# A nanobody against a staphylococcal DUF2922 protein

A surface that mixes aliphatic side chains with hydroxyls, amides and exposed backbone sets a binder a double problem: it must cover the nonpolar groups while leaving the polar ones with hydrogen-bond partners. The target here, a DUF2922 domain-containing protein from Staphylococcus, presents such a surface across a helix, neighbouring strands and their flanking loops.

Target sequence: MSKTLELIFLNAANKPVKLQIPDLTQDVSEESARNAMNTLLETNALNPTAGKPVAVKSAQIIEKETHIIF

Starting nanobody (VHH): QVQLVESGGGPVEAGGSLRLSCAASGRIDSNYFFAWFRQAPGKEREFLSVLTWGGQLLSIADSVKGRFTMSRDPAKITVYLQMNGLKPEDTAVYYCAALDVARDRDYIPGRDVFDWGQGTQVTVSS

Modelled complex:
Amino acid sequence: MSKTLELIFLNAANKPVKLQIPDLTQDVSEESARNAMNTLLETNALNPTAGKPVAVKSAQIIEKETHIIF
Amino acid sequence: QVQLVESGGGPVEAGGSLRLSCAASGRIDSNYFFAWFRQAPGKEREFLSVLTWGGQLLSIADSVKGRFTMSRDPAKITVYLQMNGLKPEDTAVYYCAALDVARDRDYIPGRDVFDWGQGTQVTVSS
């Protein structure tokens, strides 16, 4: 139904830093995801409490479908 | 490609407030982030905040947390930066930026993929 892009980085402690972009309208390629993630790293755009990301780990599309039983 | 035009900058006294606007035009959809950056004279460009197309605040810089707020007009492609409690160190050119996470084949790895506005000057006097 709806698609969410999840970008996964690693901080200096090698712990995951995740960013979700909900309601995608287009497919995201490996190249476009990597370029966006590298841009976010290079601009220091992310500053989570657990520590700033320092490396790209992965990106994935999450799709959720809800089936009402009652 | 998006086009971004910042407005609302100008002189302001310390402790004052300003609201910056960024009008976006072109092909924009839900794959976009919006961000504010600033660059003081002789300094590197500093990230301030990033917001999803839907208006979710993803991050805000510690240097402005509690004083600056980023938002989006849901009826328009206009992004705002509300700046309160302004200090002389906030003096800079403020830039609106947009990022399309679906942009792929026109990009050179290692290059900044943000679309940038021209900037608006904020000058905070003591």
């Amino acid at each position: 139904m709806s698609k969410t892009l999840e970008l996964i980085f690693l901080n200096a402690a090698n712990k995951p830093v995740k960013l979700q972009i909900p309601d995608l309208t287009q497919d995201v390629s490996e190249e476009s995801a990597r370029n966006a993630m590298n841009t976010l790293l290079e601009t220091n755009a992310l500053n989570p409490t657990a520590g700033k990301p320092v490396a790209v780990k992965s990106a994935q599309i999450i799709e959720k479908e809800t089936h009402i039983i009652f | 490609q998006v086009q971004l035009v910042e407005s609302g900058g100008g002189p302001v006294e310390a402790g004052g407030s300003l609201r910056l606007s960024c009008a976006a035009s072109g092909r924009i959809d839900s794959n976009y982030f919006f961000a504010w950056f600033r660059q003081a004279p002789g300094k590197e460009r500093e990230f301030l905040s990033v917001l999803t197309w839907g208006g979710q605040l993803l991050s805000i810089a510690d240097s402005v947390k509690g004083r600056f707020t980023m938002s989006r007009d849901p009826a328009k492609i206009t992004v705002y930066l509300q700046m309160n409690g302004l200090k002389p160190e906030d003096t800079a050119v403020y830039y609106c930026a947009a990022l399309d996470v679906a942009r792929d084949r026109d990009y050179i790895p290692g290059r900044d993929v943000f679309d940038w506005g021209q900037g608006t000057q904020v000058t905070v006097s003591s």

All structures and outcomes here are computed rather than measured, and come from evaluating the interfaces of predicted complexes. Residues are numbered sequentially along each chain, without an antibody numbering scheme.

At the start, the nanobody's CDR3 lies along the target helix, which runs from about E31 to T43. CDR1 meets target strand residues L19 and I21 and the loop beyond them, while CDR2 and part of the framework meet the target loop from N44 to N47. Each round tests a nanobody mutation against the reference, the best design up to that point.

## 1. I108T

I108, in CDR3, has no consistent contact with the target. Its replacement by threonine is predicted to be neutral, and the reference stands. T108 finds no steady partner either, which probably explains why the added polarity matters little. Nearby, binder Y107 gains contact with target N38, and the backbone of binder G110 hydrogen-bonds to target E42.

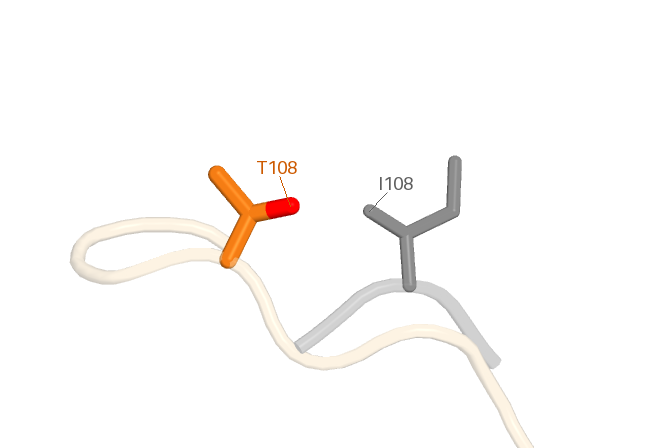
I108T, with the old binder laid onto the new pose, the old side chain gray and the new one orange; target residues, blue in close-ups, are too distant to be drawn. Throughout, dashed lines are the polar contacts of just the one model drawn; the text goes by what most predictions agree on, which may be fewer bonds.

## 2. L99V

L99 of CDR3 rests against A36 and L40 on the target helix. Valine, which is shorter and branches nearer the backbone, comes out behind in the prediction and is not kept. The variant cannot be placed reliably on the target, so there are no contacts to explain the loss.

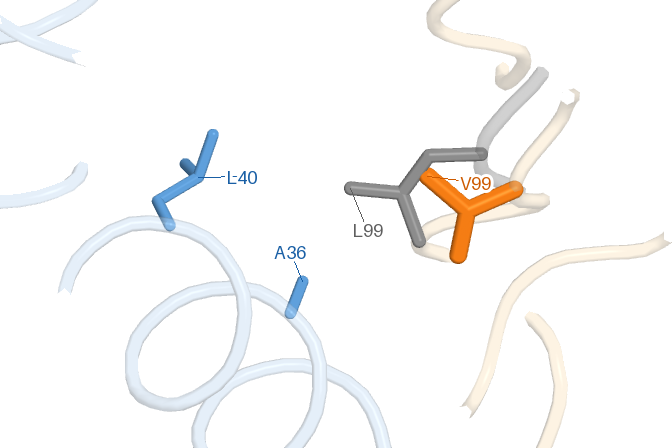
L99V beside target A36 and L40.

## 3. D104L

D104, also in CDR3, hydrogen-bonds to target S29 and touches S32 near the start of the helix. With leucine in its place the design ranks lower, so aspartate stays. No dependable binding geometry emerges, although a purely nonpolar side chain may be a poor match for these hydroxyl-bearing neighbours.

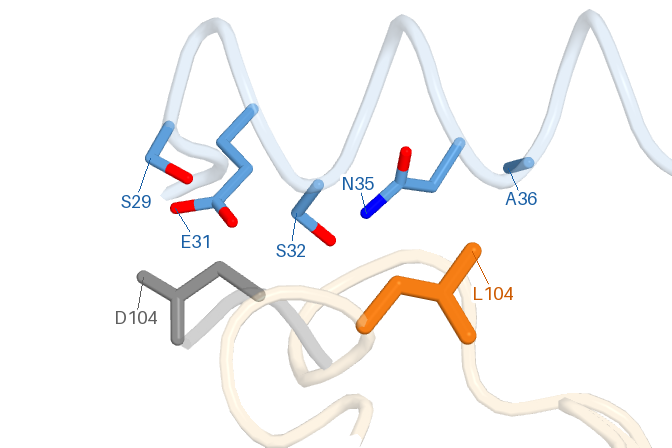
D104L with target S29, E31, S32, N35 and A36.

## 4. F114W

Near the end of CDR3, F114 lies against target T39 and T43. Enlarging it to tryptophan is expected to enhance affinity, and this variant becomes the reference.

W114 preserves that packing and adds a hydrogen bond to target T43. An indole offers an NH donor that a phenyl ring lacks, so it plausibly suits both the methyl and the hydroxyl of threonine. Elsewhere, binder D29 bonds to target T25, binder V50 and L58 meet target A45 and L46 respectively, and binder D62 loses its bond to target N47.

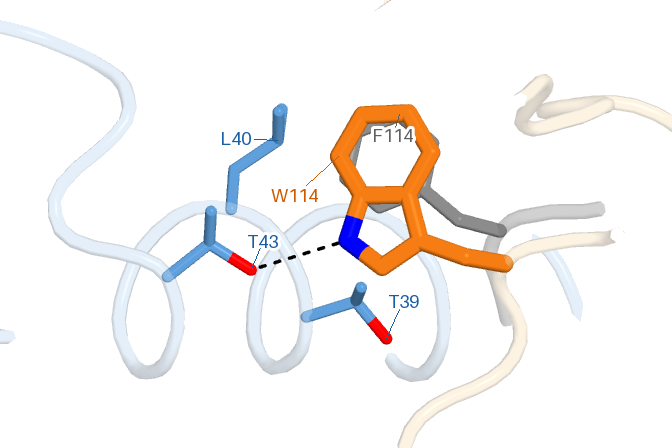
F114W with target T39, L40 and T43.

## 5. I108T

The threonine mutation is now made alongside W114, where I108 still has no regular target partner. Again the ranking hardly moves, and isoleucine is retained. T108 makes no lasting contact, and binder S59 stops touching target L46. Position 108 appears to contribute little in either background.

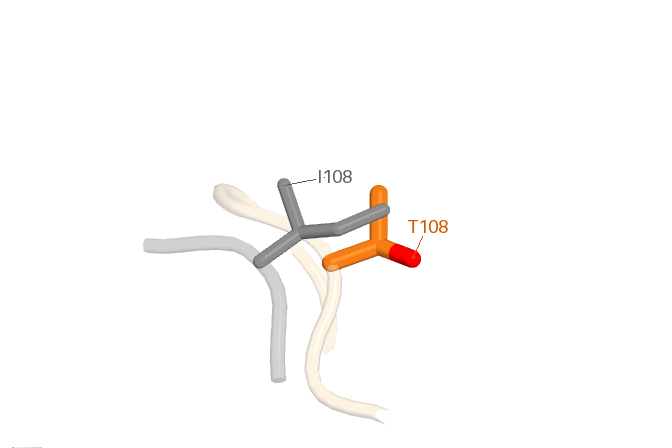
I108T, with no target residue near enough to show.

## 6. D104E

In this reference, D104 bonds to target S29 while sitting near the like charge of target E31. Lengthening it to glutamate leaves the design level in the prediction, and the reference is unchanged. E104 keeps both the bond and the acidic neighbour, so the balance is presumably much the same. The backbone of binder V113 also gains a hydrogen bond to target T39.

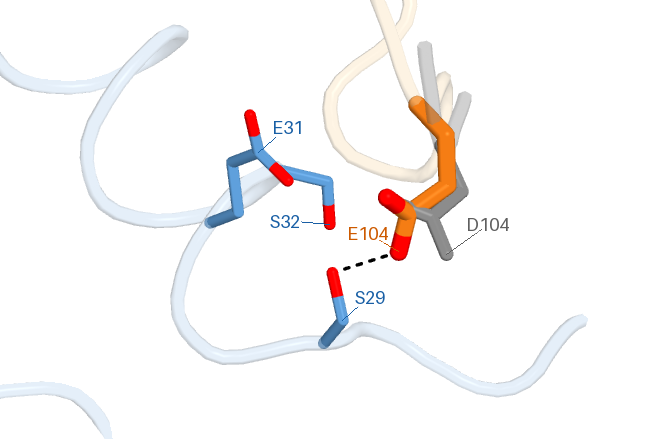
D104E near target S29, E31 and S32.

## 7. V101I

V101 of CDR3 sits on a nonpolar patch formed by target L5, I21 and A36, and its backbone bonds to target S32. Isoleucine, one carbon larger, is predicted to be neutral and is not adopted.

I101 keeps these contacts except the one with I21. Binder S30 replaces D29 as a partner of target T25, the backbone of binder R105 bonds to target N35, and binder V50 and L58 release target A45 and L46. The gains and losses may roughly cancel.

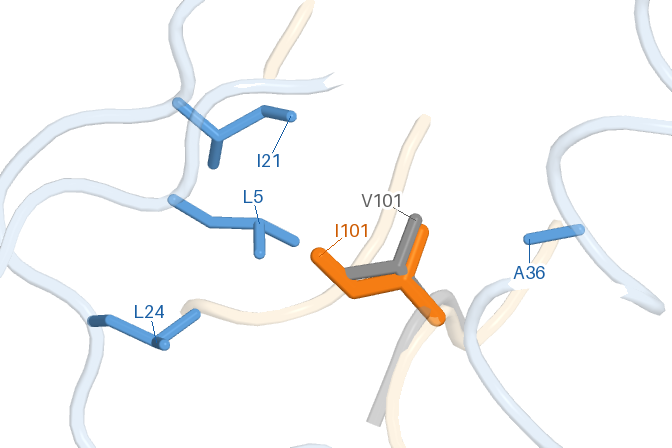
V101I among target L5, I21, L24 and A36.

## 8. R103S

R103, in CDR3, only grazes target S32. Serine removes its charge and most of its length, yet ranks about the same, so arginine remains. S103 is just as marginal a contact, suggesting that this side chain does little at the interface. Binder Y107 gains contacts with target N38 and E42, while binder D106 approaches the like charge of target E31 and binder S59 leaves target L46.

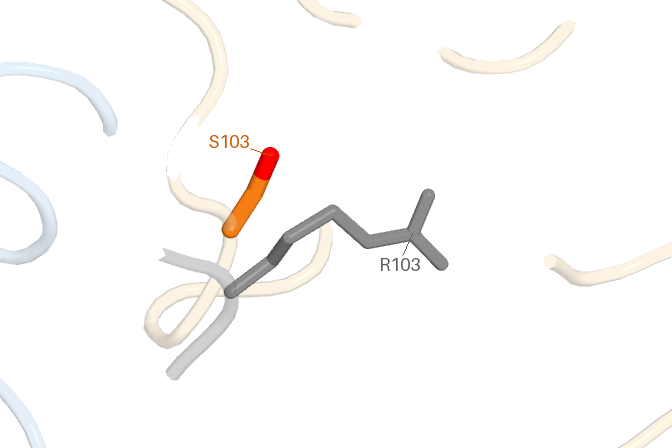
R103S, with no target residue within drawing distance.

## 9. D104K

Lysine reverses the charge of D104, the residue bonded to target S29 and close to target E31. The variant comes out neither ahead nor behind in the prediction and is set aside. K104 merely brushes target S29 and S32 and forms no salt bridge to E31. Relief from repulsion may offset the lost hydrogen bond.

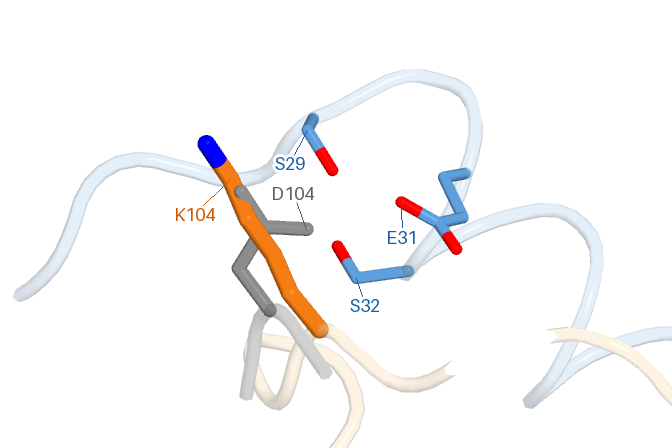
D104K with target S29, E31 and S32.

## 10. L99Q

L99 now contacts target A36, T39 and L40. Glutamine at this position is predicted to be deleterious, and leucine is kept. The modelled complex is too uncertain for its contacts to be read. One possible cost is that of withdrawing an amide from water against a largely nonpolar stretch of helix.

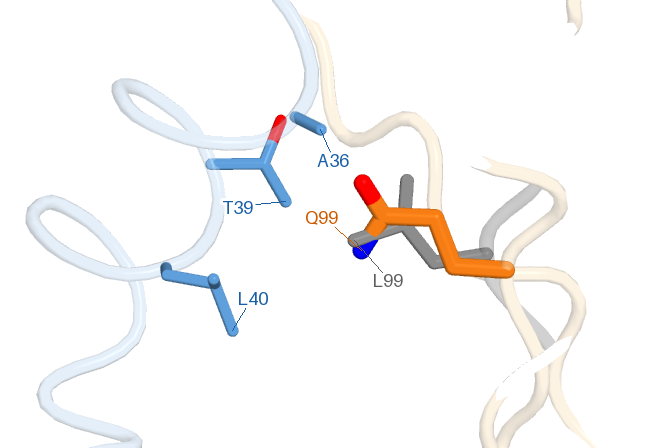
L99Q beside target A36, T39 and L40.

## 11. L99A

Alanine cuts the same leucine, which covers target A36, T39 and L40, back to a methyl group. The design ranks alongside the reference without replacing it.

A99 has no persistent target contact. Meanwhile CDR1 exchanges its hydrogen bonds, so that binder D29, S30 and N31 pair with target T25, Q26 and D23 respectively. The leucine's packing thus seems dispensable, and its loss alone cannot account for the results with valine and glutamine. The contacts leave that difference unexplained.

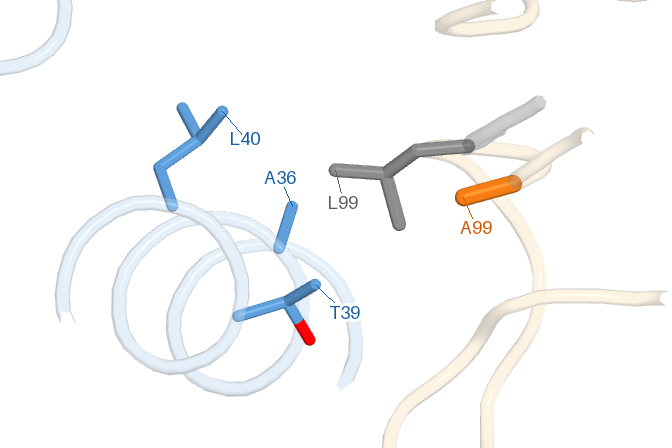
L99A beside target A36, T39 and L40.

## 12. D106P

D106 lies in the middle of CDR3 without a stable target contact. Proline here comes out ahead in the prediction, making D106P/F114W the reference.

P106 only skims target E31 and N35, but its neighbours engage the helix: the backbone of binder R105 bonds to target N35, and binder Y107 settles against target N38. Proline restricts backbone rotation and may hold the loop in a suitable shape. Removing a negative charge from the vicinity of target E31 could also help.

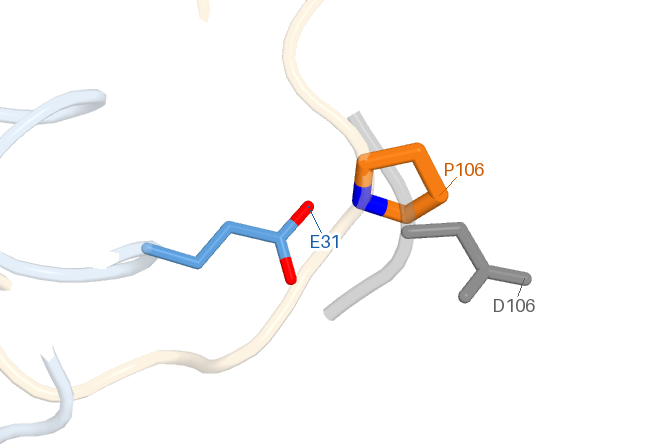
D106P and target E31.

## 13. F33I

F33 of CDR1 spans target L19 and I21 on the strand and L40 on the helix. The smaller, β-branched isoleucine is far superior by the score and is carried forward with P106 and W114.

I33 itself touches only target I21. Around it, binder S30 gains packing against target D23, binder S59 trades a hydrogen bond to the target backbone at A45 for one at N47, and the backbone of binder I60 also bonds to N47. Contacts of binder D29 with target Q26 and binder F47 with target T43 disappear. Since the mutated residue covers less, the benefit may come from letting the surrounding surface seat more comfortably.

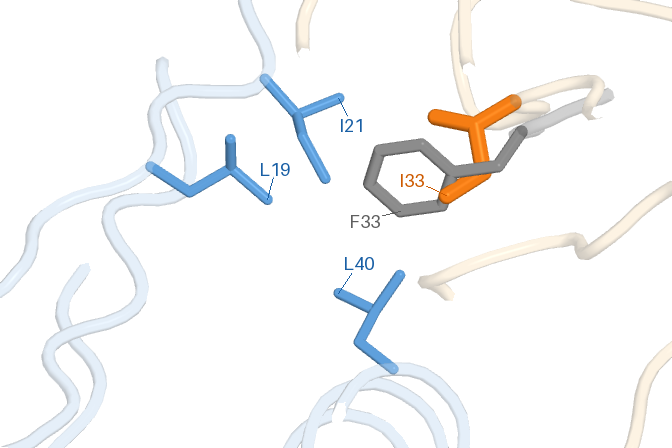
F33I with target L19, I21 and L40.

## 14. I33L

I33, resting on target I21, is exchanged for its isomer leucine. This design ranks far lower, and isoleucine stays. The prediction yields no trustworthy arrangement of the complex. Because size and hydrophobicity scarcely change, the position of the branch is the likely distinction.

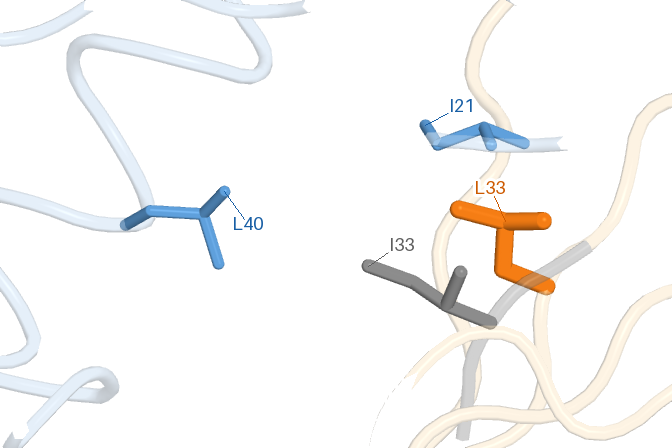
I33L with target I21 and L40.

## 15. V101I

V101 still contacts target L5, I21 and A36 when isoleucine is tried in the reference carrying I33 and P106. Here the mutation is expected to reduce affinity, so valine is retained.

I101 keeps those partners and also reaches target L24, while binder Y107 and V113 add contacts with the helix. However, the backbone bonds from binder I60 and R111 to target N47 and N38 are lost, as is the contact of binder D112 with target T39. An extra carbon that was tolerated earlier may now displace other parts of the interface.

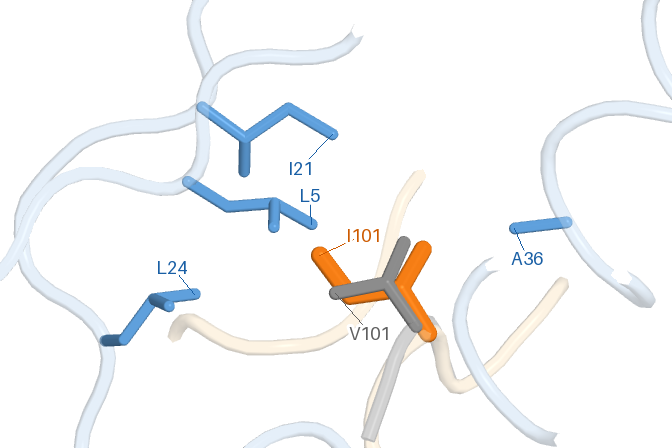
V101I with target L5, I21, L24 and A36.

## 16. D104T

D104 now bonds to target S32 through its backbone, as well as bonding to S29 and lying near E31. Threonine falls far behind in the prediction and is discarded.

T104 loses target S29, keeps the backbone bond to S32, adds one to N35 and presses against N35 and A36. Binder Y107 shifts from target R34 and N35 to E42, and binder I60 loses target N47. Lysine gave up the S29 bond without penalty in an earlier reference, so this wider rearrangement seems the likelier cause.

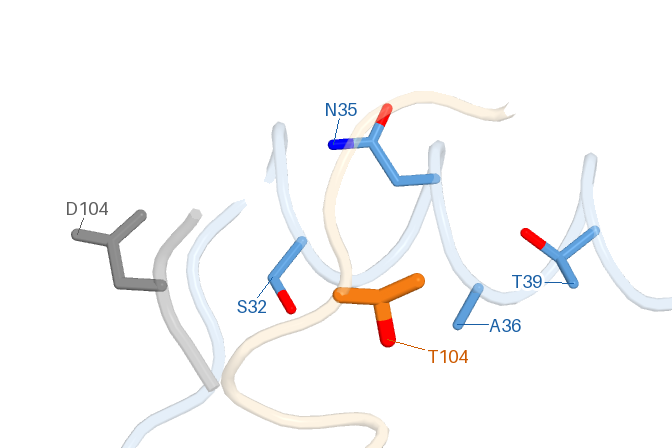
D104T, with the old binder laid onto the new pose, beside target S32, N35, A36 and T39.

## 17. S59Y

S59 of CDR2 hydrogen-bonds to the backbone of target N47. Tyrosine, which carries its hydroxyl on a bulky ring, is predicted to be strongly deleterious, and serine remains. Y59 still bonds to that backbone and also leans on N47, but framework residues F37, F47 and I60 lose their contacts with target T43, N44 and N47 respectively. The ring probably props the framework away from the target.

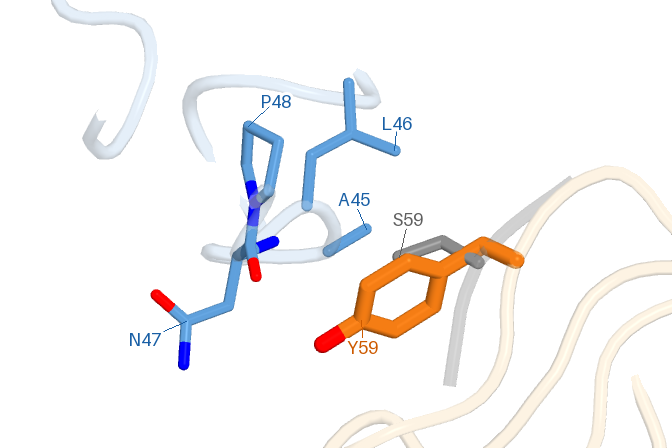
S59Y with target A45, L46, N47 and P48.

## 18. V113P

V113 of CDR3 touches target N35, and its backbone bonds to target T39. The proline variant is far inferior by the score, and the reference holds.

P113 lies against T39 without the hydrogen bond, consistent with proline's lack of a backbone NH. Binder S59 regains its bond to target A45, but binder F47, I60 and R105 lose their links to target N44, N47 and N35. The missing donor and the constrained backbone may both contribute.

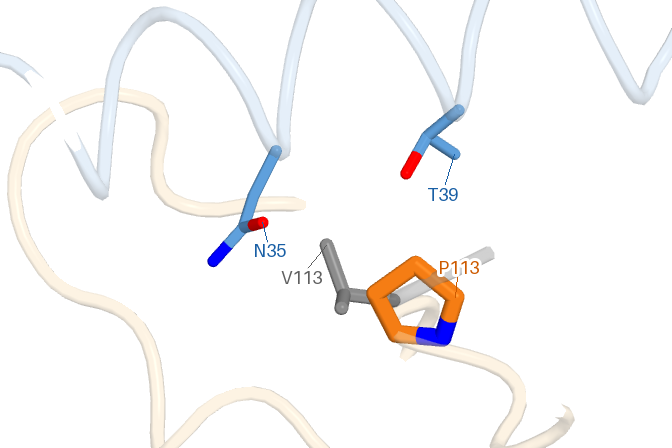
V113P with target N35 and T39.

## What the target asks of a binder

The best design overall is F33I/D106P/F114W, which ranks far above the start and has a confidently predicted interface.

Its sequence: QVQLVESGGGPVEAGGSLRLSCAASGRIDSNYIFAWFRQAPGKEREFLSVLTWGGQLLSIADSVKGRFTMSRDPAKITVYLQMNGLKPEDTAVYYCAALDVARDRPYIPGRDVWDWGQGTQVTVSS

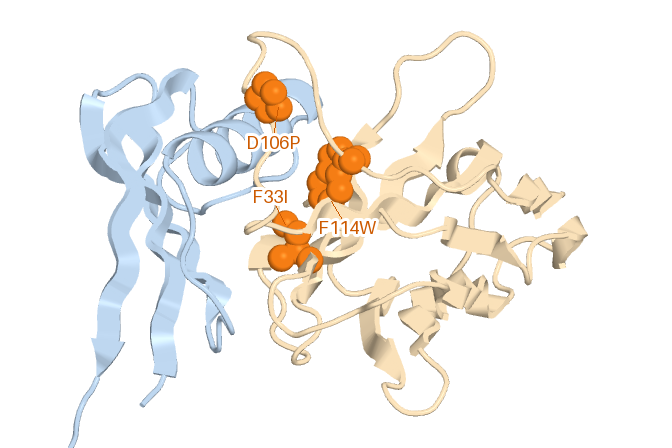
The whole final complex, with the target pale blue, the binder pale orange and the side chains that differ from the start shown as orange spheres.

Along the target helix, the predictions favor a CDR3 whose backbone can hydrogen-bond to S32, N35, N38 and T39. Tryptophan at binder position 114 combines packing with a bond to target T43, and binder Y107 covers target R34, N35 and N38. Proline is favored at 106, on the edge of the interface, but should be avoided at 113, where the backbone bonds to the target.

Over the nonpolar patch, the predictions favor particular shapes more than bulk: isoleucine at binder position 33 rather than phenylalanine or leucine, and valine at 101. Position 99 accepts leucine or alanine, whereas valine and glutamine rank lower.

At the polar margins, binder position 104 accepts aspartate, glutamate or lysine, while leucine and threonine are disfavored in the backgrounds tested. The side chains at 103 and 108 appear to matter little. At 59 the predictions favor a small serine over a bulky tyrosine, apparently because it lets the framework stay close to target T43, N44 and N47.